Client: How can a binder cover a mostly helical site where leucines and aromatic rings lie among charged side chains and backbone groups that need partners? The target is a sequence from cyclopropane-fatty-acyl-phospholipid synthase of Salmonella enterica I, and the binder is a 94-residue minibinder.

Target: MSSSCIEEVSVPDDNWYRIANELLSRADITINGSAPSDIRVKNPDFFKRVLQEGSLGLGESYMDGWWECERLGYFLQQSLTCRS

Starting binder: MFSEEFIEIAKKLVREGVERKIVEIRKGNVYVRALFQKDKDTNTYTLFGVMYDNGRRYAFPVIVEKLSNGKFHIRLRIDEGFNTVYSLEFEVPQ

Predicted starting complex, target first:
């Protein structure tokens, strides 16, 4: 049986949002939600940057004004540490 | 090391009642850009940003909570990429 030359449909680049949203939802964070711990994303390039660069992407995008959060400390504790 | 400096800056800003301030430090080969911000309707304050040191790039939060017992509870984490390279958690008098 030959290995398939049929390519799986490649995951579109716009899946960055879906991946980030799934991760944030596990921390009870809603993208563009109304809770004080939710983030408001102003530049959608944020999702790729964070997933590619980790905490550096998070810090640089924050300083570049790509997102904001009313309870930043809570958000960072939830997003940068594992929940039990 | 800069971790102690970040903590002292955050403590000073909390004591001064600052709710939002851009912090920028340039010292030798080190460049720091960060934002200090009070969490809305809480006693929690965050200094969060980036540090560049000799081509290496770090992200850090310092999270300070004012406790009712007269102490600060302080968390600091310094990351390089996906790795935590330094972390502290402790309490000190306000």
């Amino acid at each position: 049986m030959s290995s398939s030359c049929i390519e799986e449909v490649s995951v579109p680049d716009d899946n960055w949002y879906r991946i980030a949203n799934e991760l944030l939802s596990r921390a009870d964070i809603t993208i563009n939600g109304s809770a004080p711990s939710d983030i408001r994303v102003k530049n959608p390039d944020f999702f790729k940057r964070v997933l590619q660069e980790g905490s550096l992407g998070l810090g640089e995008s924050y300083m570049d004004g790509w997102w904001e959060c009313e309870r930043l400390g809570y958000f960072l504790q939830q997003s940068l540490t594992c929940r039990s | 090391m800069f971790s102690e400096e970040f903590i002292e800056i955050a403590k000073k800003l909390v004591r001064e009642g600052v709710e939002r301030k851009i912090v920028e430090i340039r010292k030798g080969n080190v460049y720091v850009r960060a934002l200090f911000q009070k969490d809305k309707d809480t006693n929690t304050y965050t200094l969060f940003g980036v540090m560049y040191d000799n081509g290496r790039r770090y992200a850090f939060p310092v999270i300070v909570e004012k406790l009712s017992n007269g102490k600060f509870h302080i968390r600091l984490r310094i990351d390089e990429g996906f790795n935590t390279v330094y972390s502290l958690e402790f309490e000190v008098p306000q």

Consultant: It has to bury the greasy parts without stranding the polar ones. The starting design, our first template, lays a β-sheet and its loops across the site. Each candidate makes an edit to the template, which is always the best binder so far. All structures and outcomes here are model predictions, untested by experiment.

Client: What does Q37F do? The binder's Q37 hydrogen-bonds to the target's Y62 and the backbone of C69.

Consultant: The modelled interface deteriorates. The ring rests against the target's E70 and L72 but cannot make those hydrogen bonds, and the new packing apparently fails to compensate.

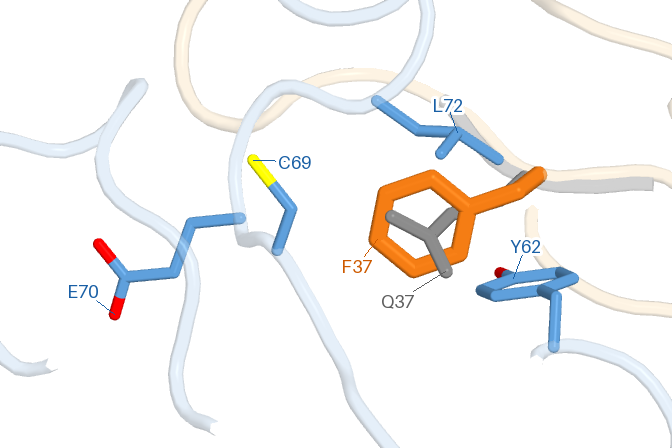
Q37F near target Y62, C69, E70 and L72, with the old side chain gray, the new one orange and target residues blue. Here and below, any dashes link polar atoms that lie close in one sampled model; the text goes by what most predictions agree on, which may be fewer bonds.

Client: And N83I? The binder's N83 has no lasting contact with the target.

Consultant: Here too the modelled interface deteriorates. Isoleucine finds no partner either. Among other shifts, the binder's R33 loses its hydrogen bond to the target's M63 and its salt bridge to D64, but the contacts don't explain how the edit causes this.

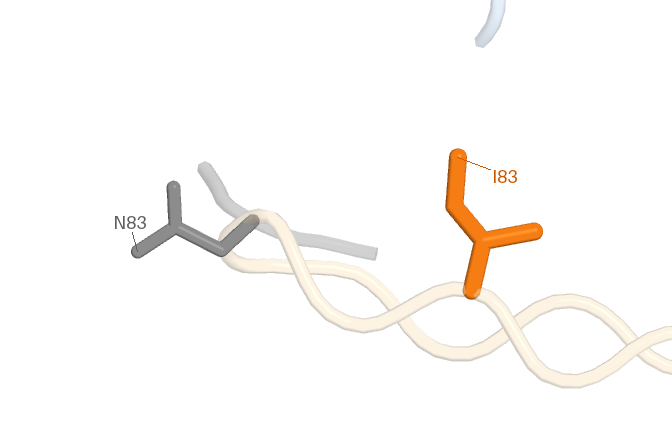
N83I, with the old binder overlaid on the new pose and no target residue near enough to draw.

Client: What about D39P? This loop aspartate lies against the target's R71 and hydrogen-bonds to the backbone of L72, G73 and Y74.

Consultant: The modelled interface deteriorates sharply, and the binder can no longer be placed reliably. A carboxylate suits backbone NH groups at the start of a helix. Proline cannot cap them, and may also distort the loop.

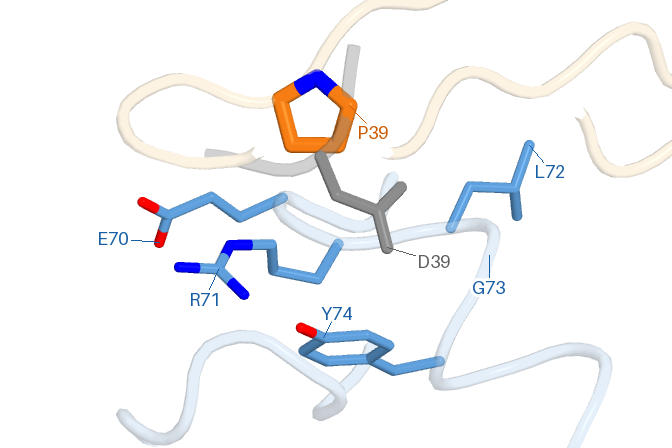
D39P with target E70, R71, L72, G73 and Y74.

Client: How does F48H fare? The binder's F48 sits among the target's L58, G59, Y62, W67, L72 and L76.

Consultant: It makes the modelled interface deteriorate. Histidine retains only L58, Y62 and L76. Its polar ring is probably a poor match for this hydrophobic pocket.

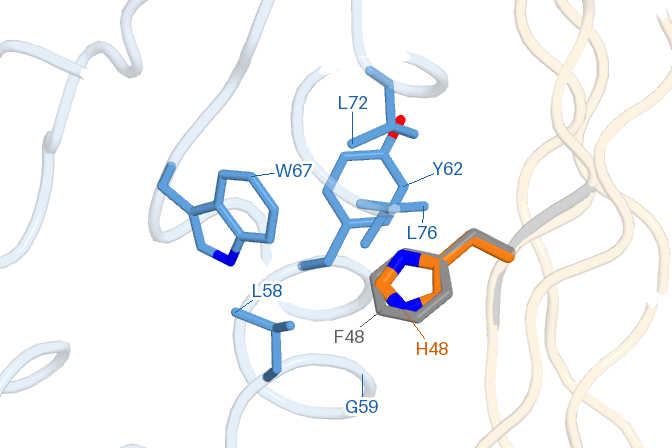
F48H among target L58, G59, Y62, W67, L72 and L76.

Client: What happens with L35R? The leucine packs against the target's Y62 and M63.

Consultant: The modelled interface improves, and this candidate becomes the template. Arginine keeps that packing and adds a hydrogen bond to the Y62 backbone, while the binder's Q37 gains one to the backbone of target E70. The position may favor a side chain that can pack while offering a polar tip.

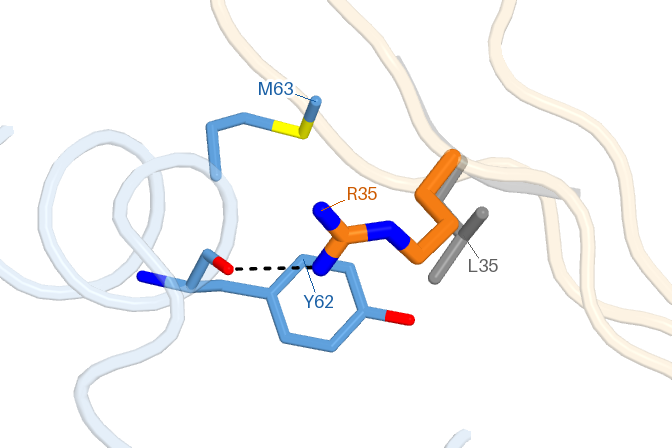
L35R beside target Y62 and M63.

Client: And R57K, where the arginine leans on the target's L56?

Consultant: The modelled interface is essentially unchanged, so the template stays. Lysine leans on L56 too, presumably because either hydrocarbon stem will serve.

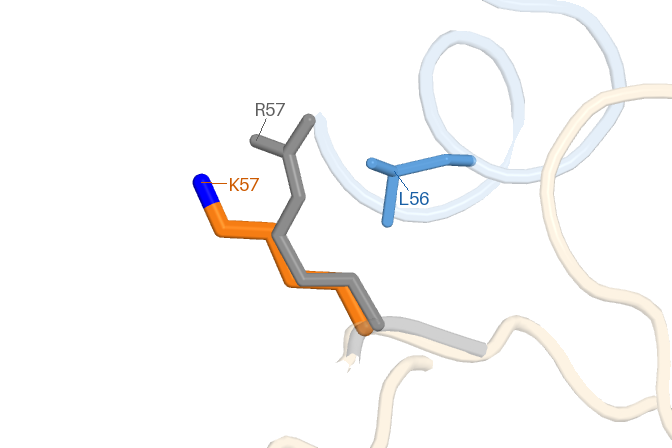
R57K beside target L56.

Client: What about R77T? The binder's R77 touches the target's L80 and lies near its R83, another positive charge.

Consultant: The modelled interface holds steady. Threonine makes no persistent target contact, so the lost packing and the relieved repulsion may cancel, or both may be minor.

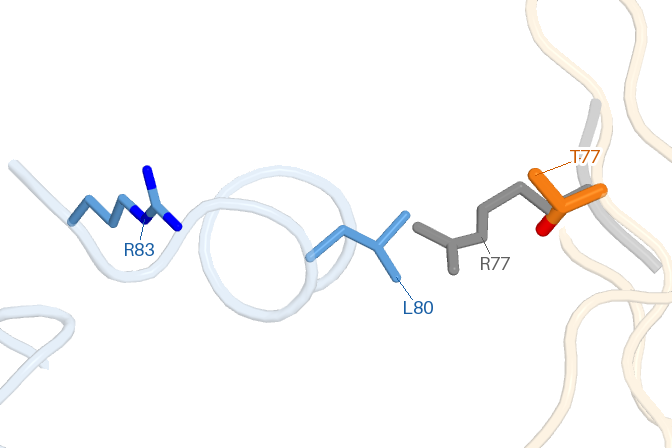
R77T with target L80 and R83.

Client: What does F48Q do to the ring's place among the target's L58, G59, Y62, W67, L72 and L76?

Consultant: The modelled interface deteriorates severely. Glutamine reaches only G59 and Y62. Elsewhere, the binder's R33 loses its salt bridge to target D64, and its Y52 loses a hydrogen bond to target E60. A polar amide in this greasy pocket seems to unsettle the surrounding contacts as well.

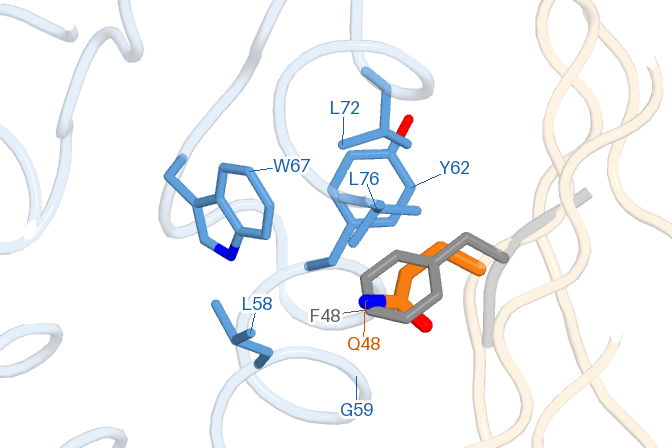
F48Q among target L58, G59, Y62, W67, L72 and L76.

Client: And A59L? The binder's alanine rests against the target's S55.

Consultant: There is a large deterioration in the modelled interface. Leucine touches both S55 and L80, while the binder's T46 slips off target G73. The likely cause is crowding where the sheet runs close to the target, so an added contact need not be a gain.

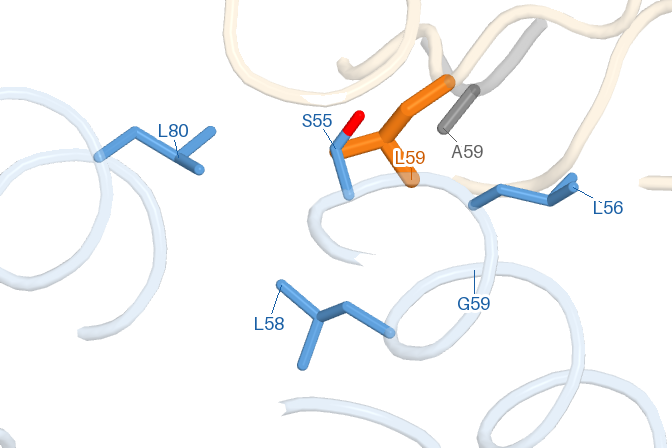
A59L with target S55, L56, L58, G59 and L80.

Client: How about D39E? In this template, the aspartate packs against the target's R71 and L72 and hydrogen-bonds to the L72 and G73 backbone.

Consultant: The modelled interface deteriorates. Glutamate keeps the hydrogen bonds but loses the L72 packing, and the binder's Q37 and K40 lose their bonds to the backbone of target E70. The extra methylene probably pushes the loop out of register.

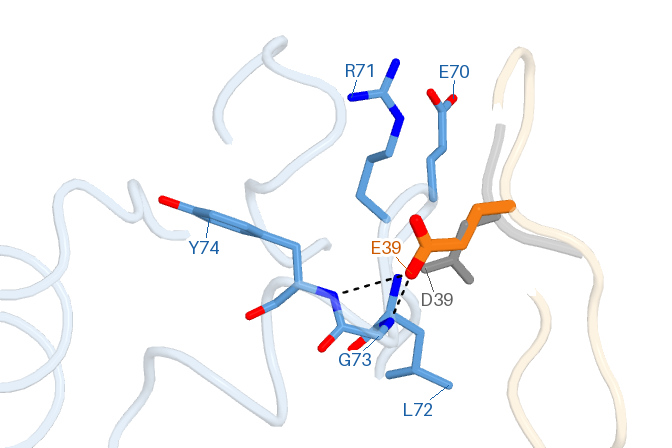
D39E with target E70, R71, L72, G73 and Y74.

Client: What comes of P61D? The proline sits in a binder strand and touches the target's L80.

Consultant: With this edit the modelled interface improves, giving a new template that also keeps L35R. Aspartate packs against the target's L76, and the binder's D39 now hydrogen-bonds to the backbone of target Y74. No new salt bridge accounts for the gain. Removing proline, which lacks a backbone NH, may let the strand settle better.

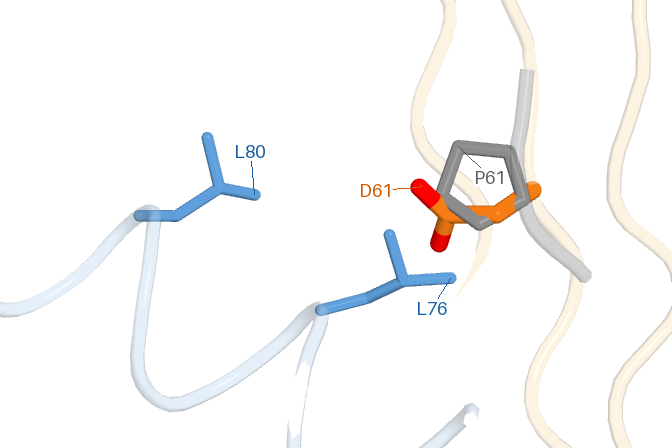
P61D with target L76 and L80.

Client: And D79K? The binder's D79 touches and hydrogen-bonds to the target's S55.

Consultant: The modelled interface stays about level. Lysine gives up the hydrogen bond but packs against S55 and L80, which suggests that neither that bond nor the negative charge is essential.

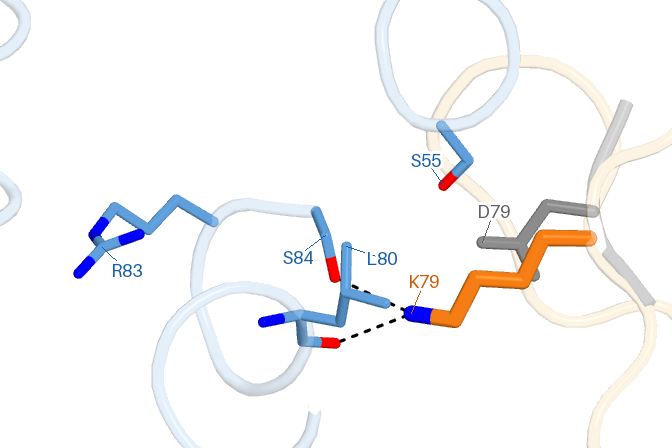
D79K with target S55, L80, R83 and S84.

Client: What about K38Y, where the lysine only grazes the target's E70?

Consultant: Little changes overall in the modelled interface. Tyrosine has no stable target contact. The binder's D39 loses its bonds to the backbone of target L72 and G73, while it and the binder's D41 form salt bridges with target R71, perhaps an even trade.

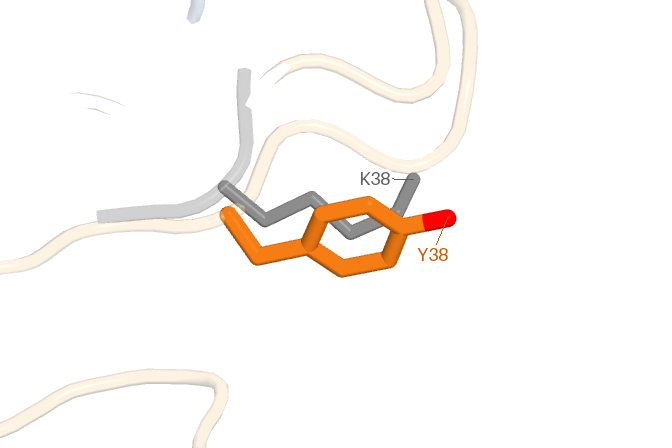
K38Y, with no target residue near enough to draw.

Client: How does D79E compare? It also replaces the aspartate bonded to the target's S55.

Consultant: The modelled interface neither improves nor deteriorates. Glutamate keeps the S55 contacts and adds a salt bridge to the target's R83. Since either charge is tolerated here, that pairing probably contributes little.

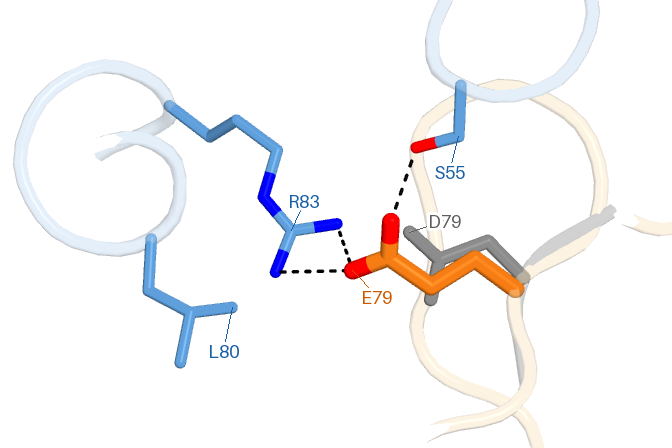
D79E with target S55, L80 and R83.

Client: And R35N? In the current template, the arginine packs against the target's Y62 and M63 without a hydrogen bond.

Consultant: The modelled interface comes out much the same. Asparagine keeps the packing and hydrogen-bonds to Y62. Polarity combined with packing therefore seems to matter more here than positive charge or length. The template retains arginine.

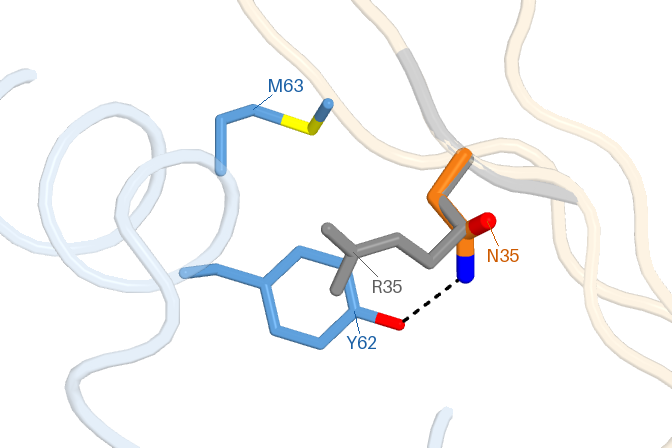
R35N beside target Y62 and M63.

Client: What does F48L do in the pocket of the target's L58, G59, Y62, W67, L72 and L76?

Consultant: It leaves the modelled interface about where it was. Leucine loses L58 and G59 but keeps the rest, including W67 and L72, which histidine and glutamine both miss. Hydrophobic bulk appears to count for more than an aromatic ring.

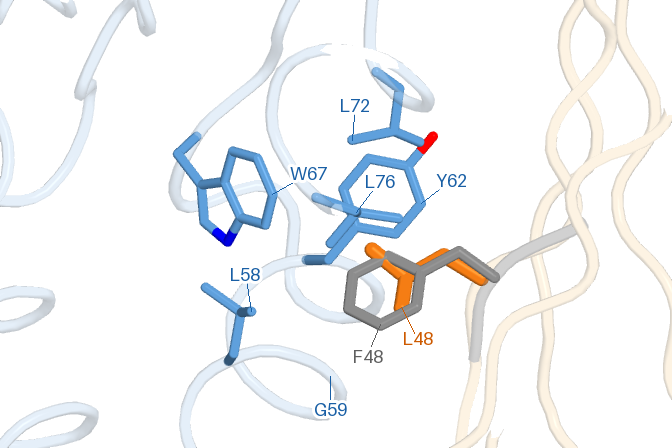
F48L among target L58, G59, Y62, W67, L72 and L76.

Client: What about F82R? This loop phenylalanine lies over the target's Q52, E53 and G54.

Consultant: No real change shows in the modelled interface. Arginine makes no lasting contact, even with E53, and the binder's G81 loses its backbone bond to target S55. This edge seems to contribute little.

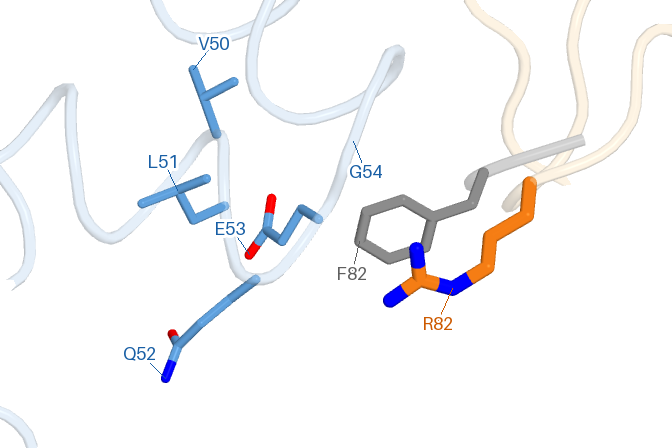
F82R with target V50, L51, Q52, E53 and G54.

Client: And K40A? The lysine packs against the target's E70 and forms a salt bridge with it, while its backbone hydrogen-bonds to E70 and R71.

Consultant: The modelled interface is largely unaffected. Alanine loses the salt bridge but keeps the packing and the backbone bonds, so the main chain probably does the useful work.

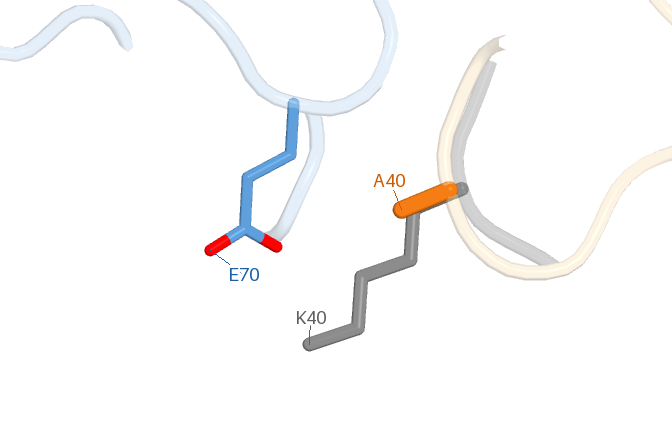
K40A beside target E70.

Client: Which design comes out best?

Consultant: The template carrying L35R+P61D. Its modelled interface improves on the start and is predicted with confidence.

Final binder: MFSEEFIEIAKKLVREGVERKIVEIRKGNVYVRARFQKDKDTNTYTLFGVMYDNGRRYAFDVIVEKLSNGKFHIRLRIDEGFNTVYSLEFEVPQ

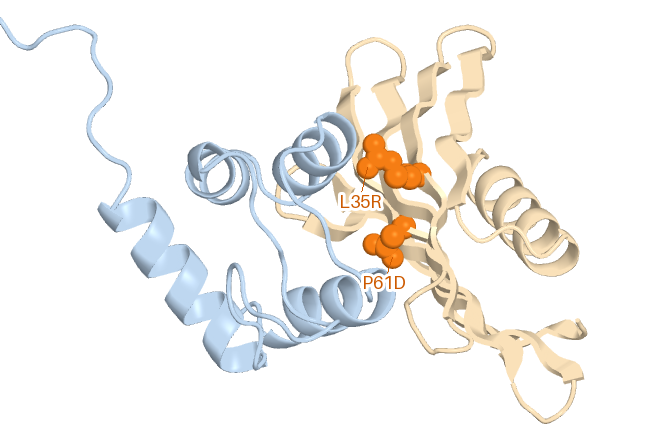
The final complex, with the target pale blue, the binder pale orange and side chains that differ from the start as orange spheres.

Client: So what does this target want from a binder?

Consultant: The predictions favor a hydrophobic core with well-fitted polar contacts around it. Binder position 48 needs a large nonpolar side chain, phenylalanine or leucine, for the pocket formed by the target's Y62, W67, L72 and L76. Aspartate at binder position 39 suits the target backbone from L72 to Y74, and glutamine at 37 supplies hydrogen bonds beside it. Binder position 35 favors a polar residue that still packs, arginine or asparagine. Position 59 does best with the small alanine, and 61 prefers aspartate to proline.

Binder positions 38, 40, 57, 77, 79 and 82 tolerate the edits tried, and extra salt bridges bring no clear predicted gain. The predictions argue against polar residues at 48, bulk at 59, proline or the longer glutamate at 39, and phenylalanine at 37. They also disfavor isoleucine at 83, even though that position has no steady hold on the target.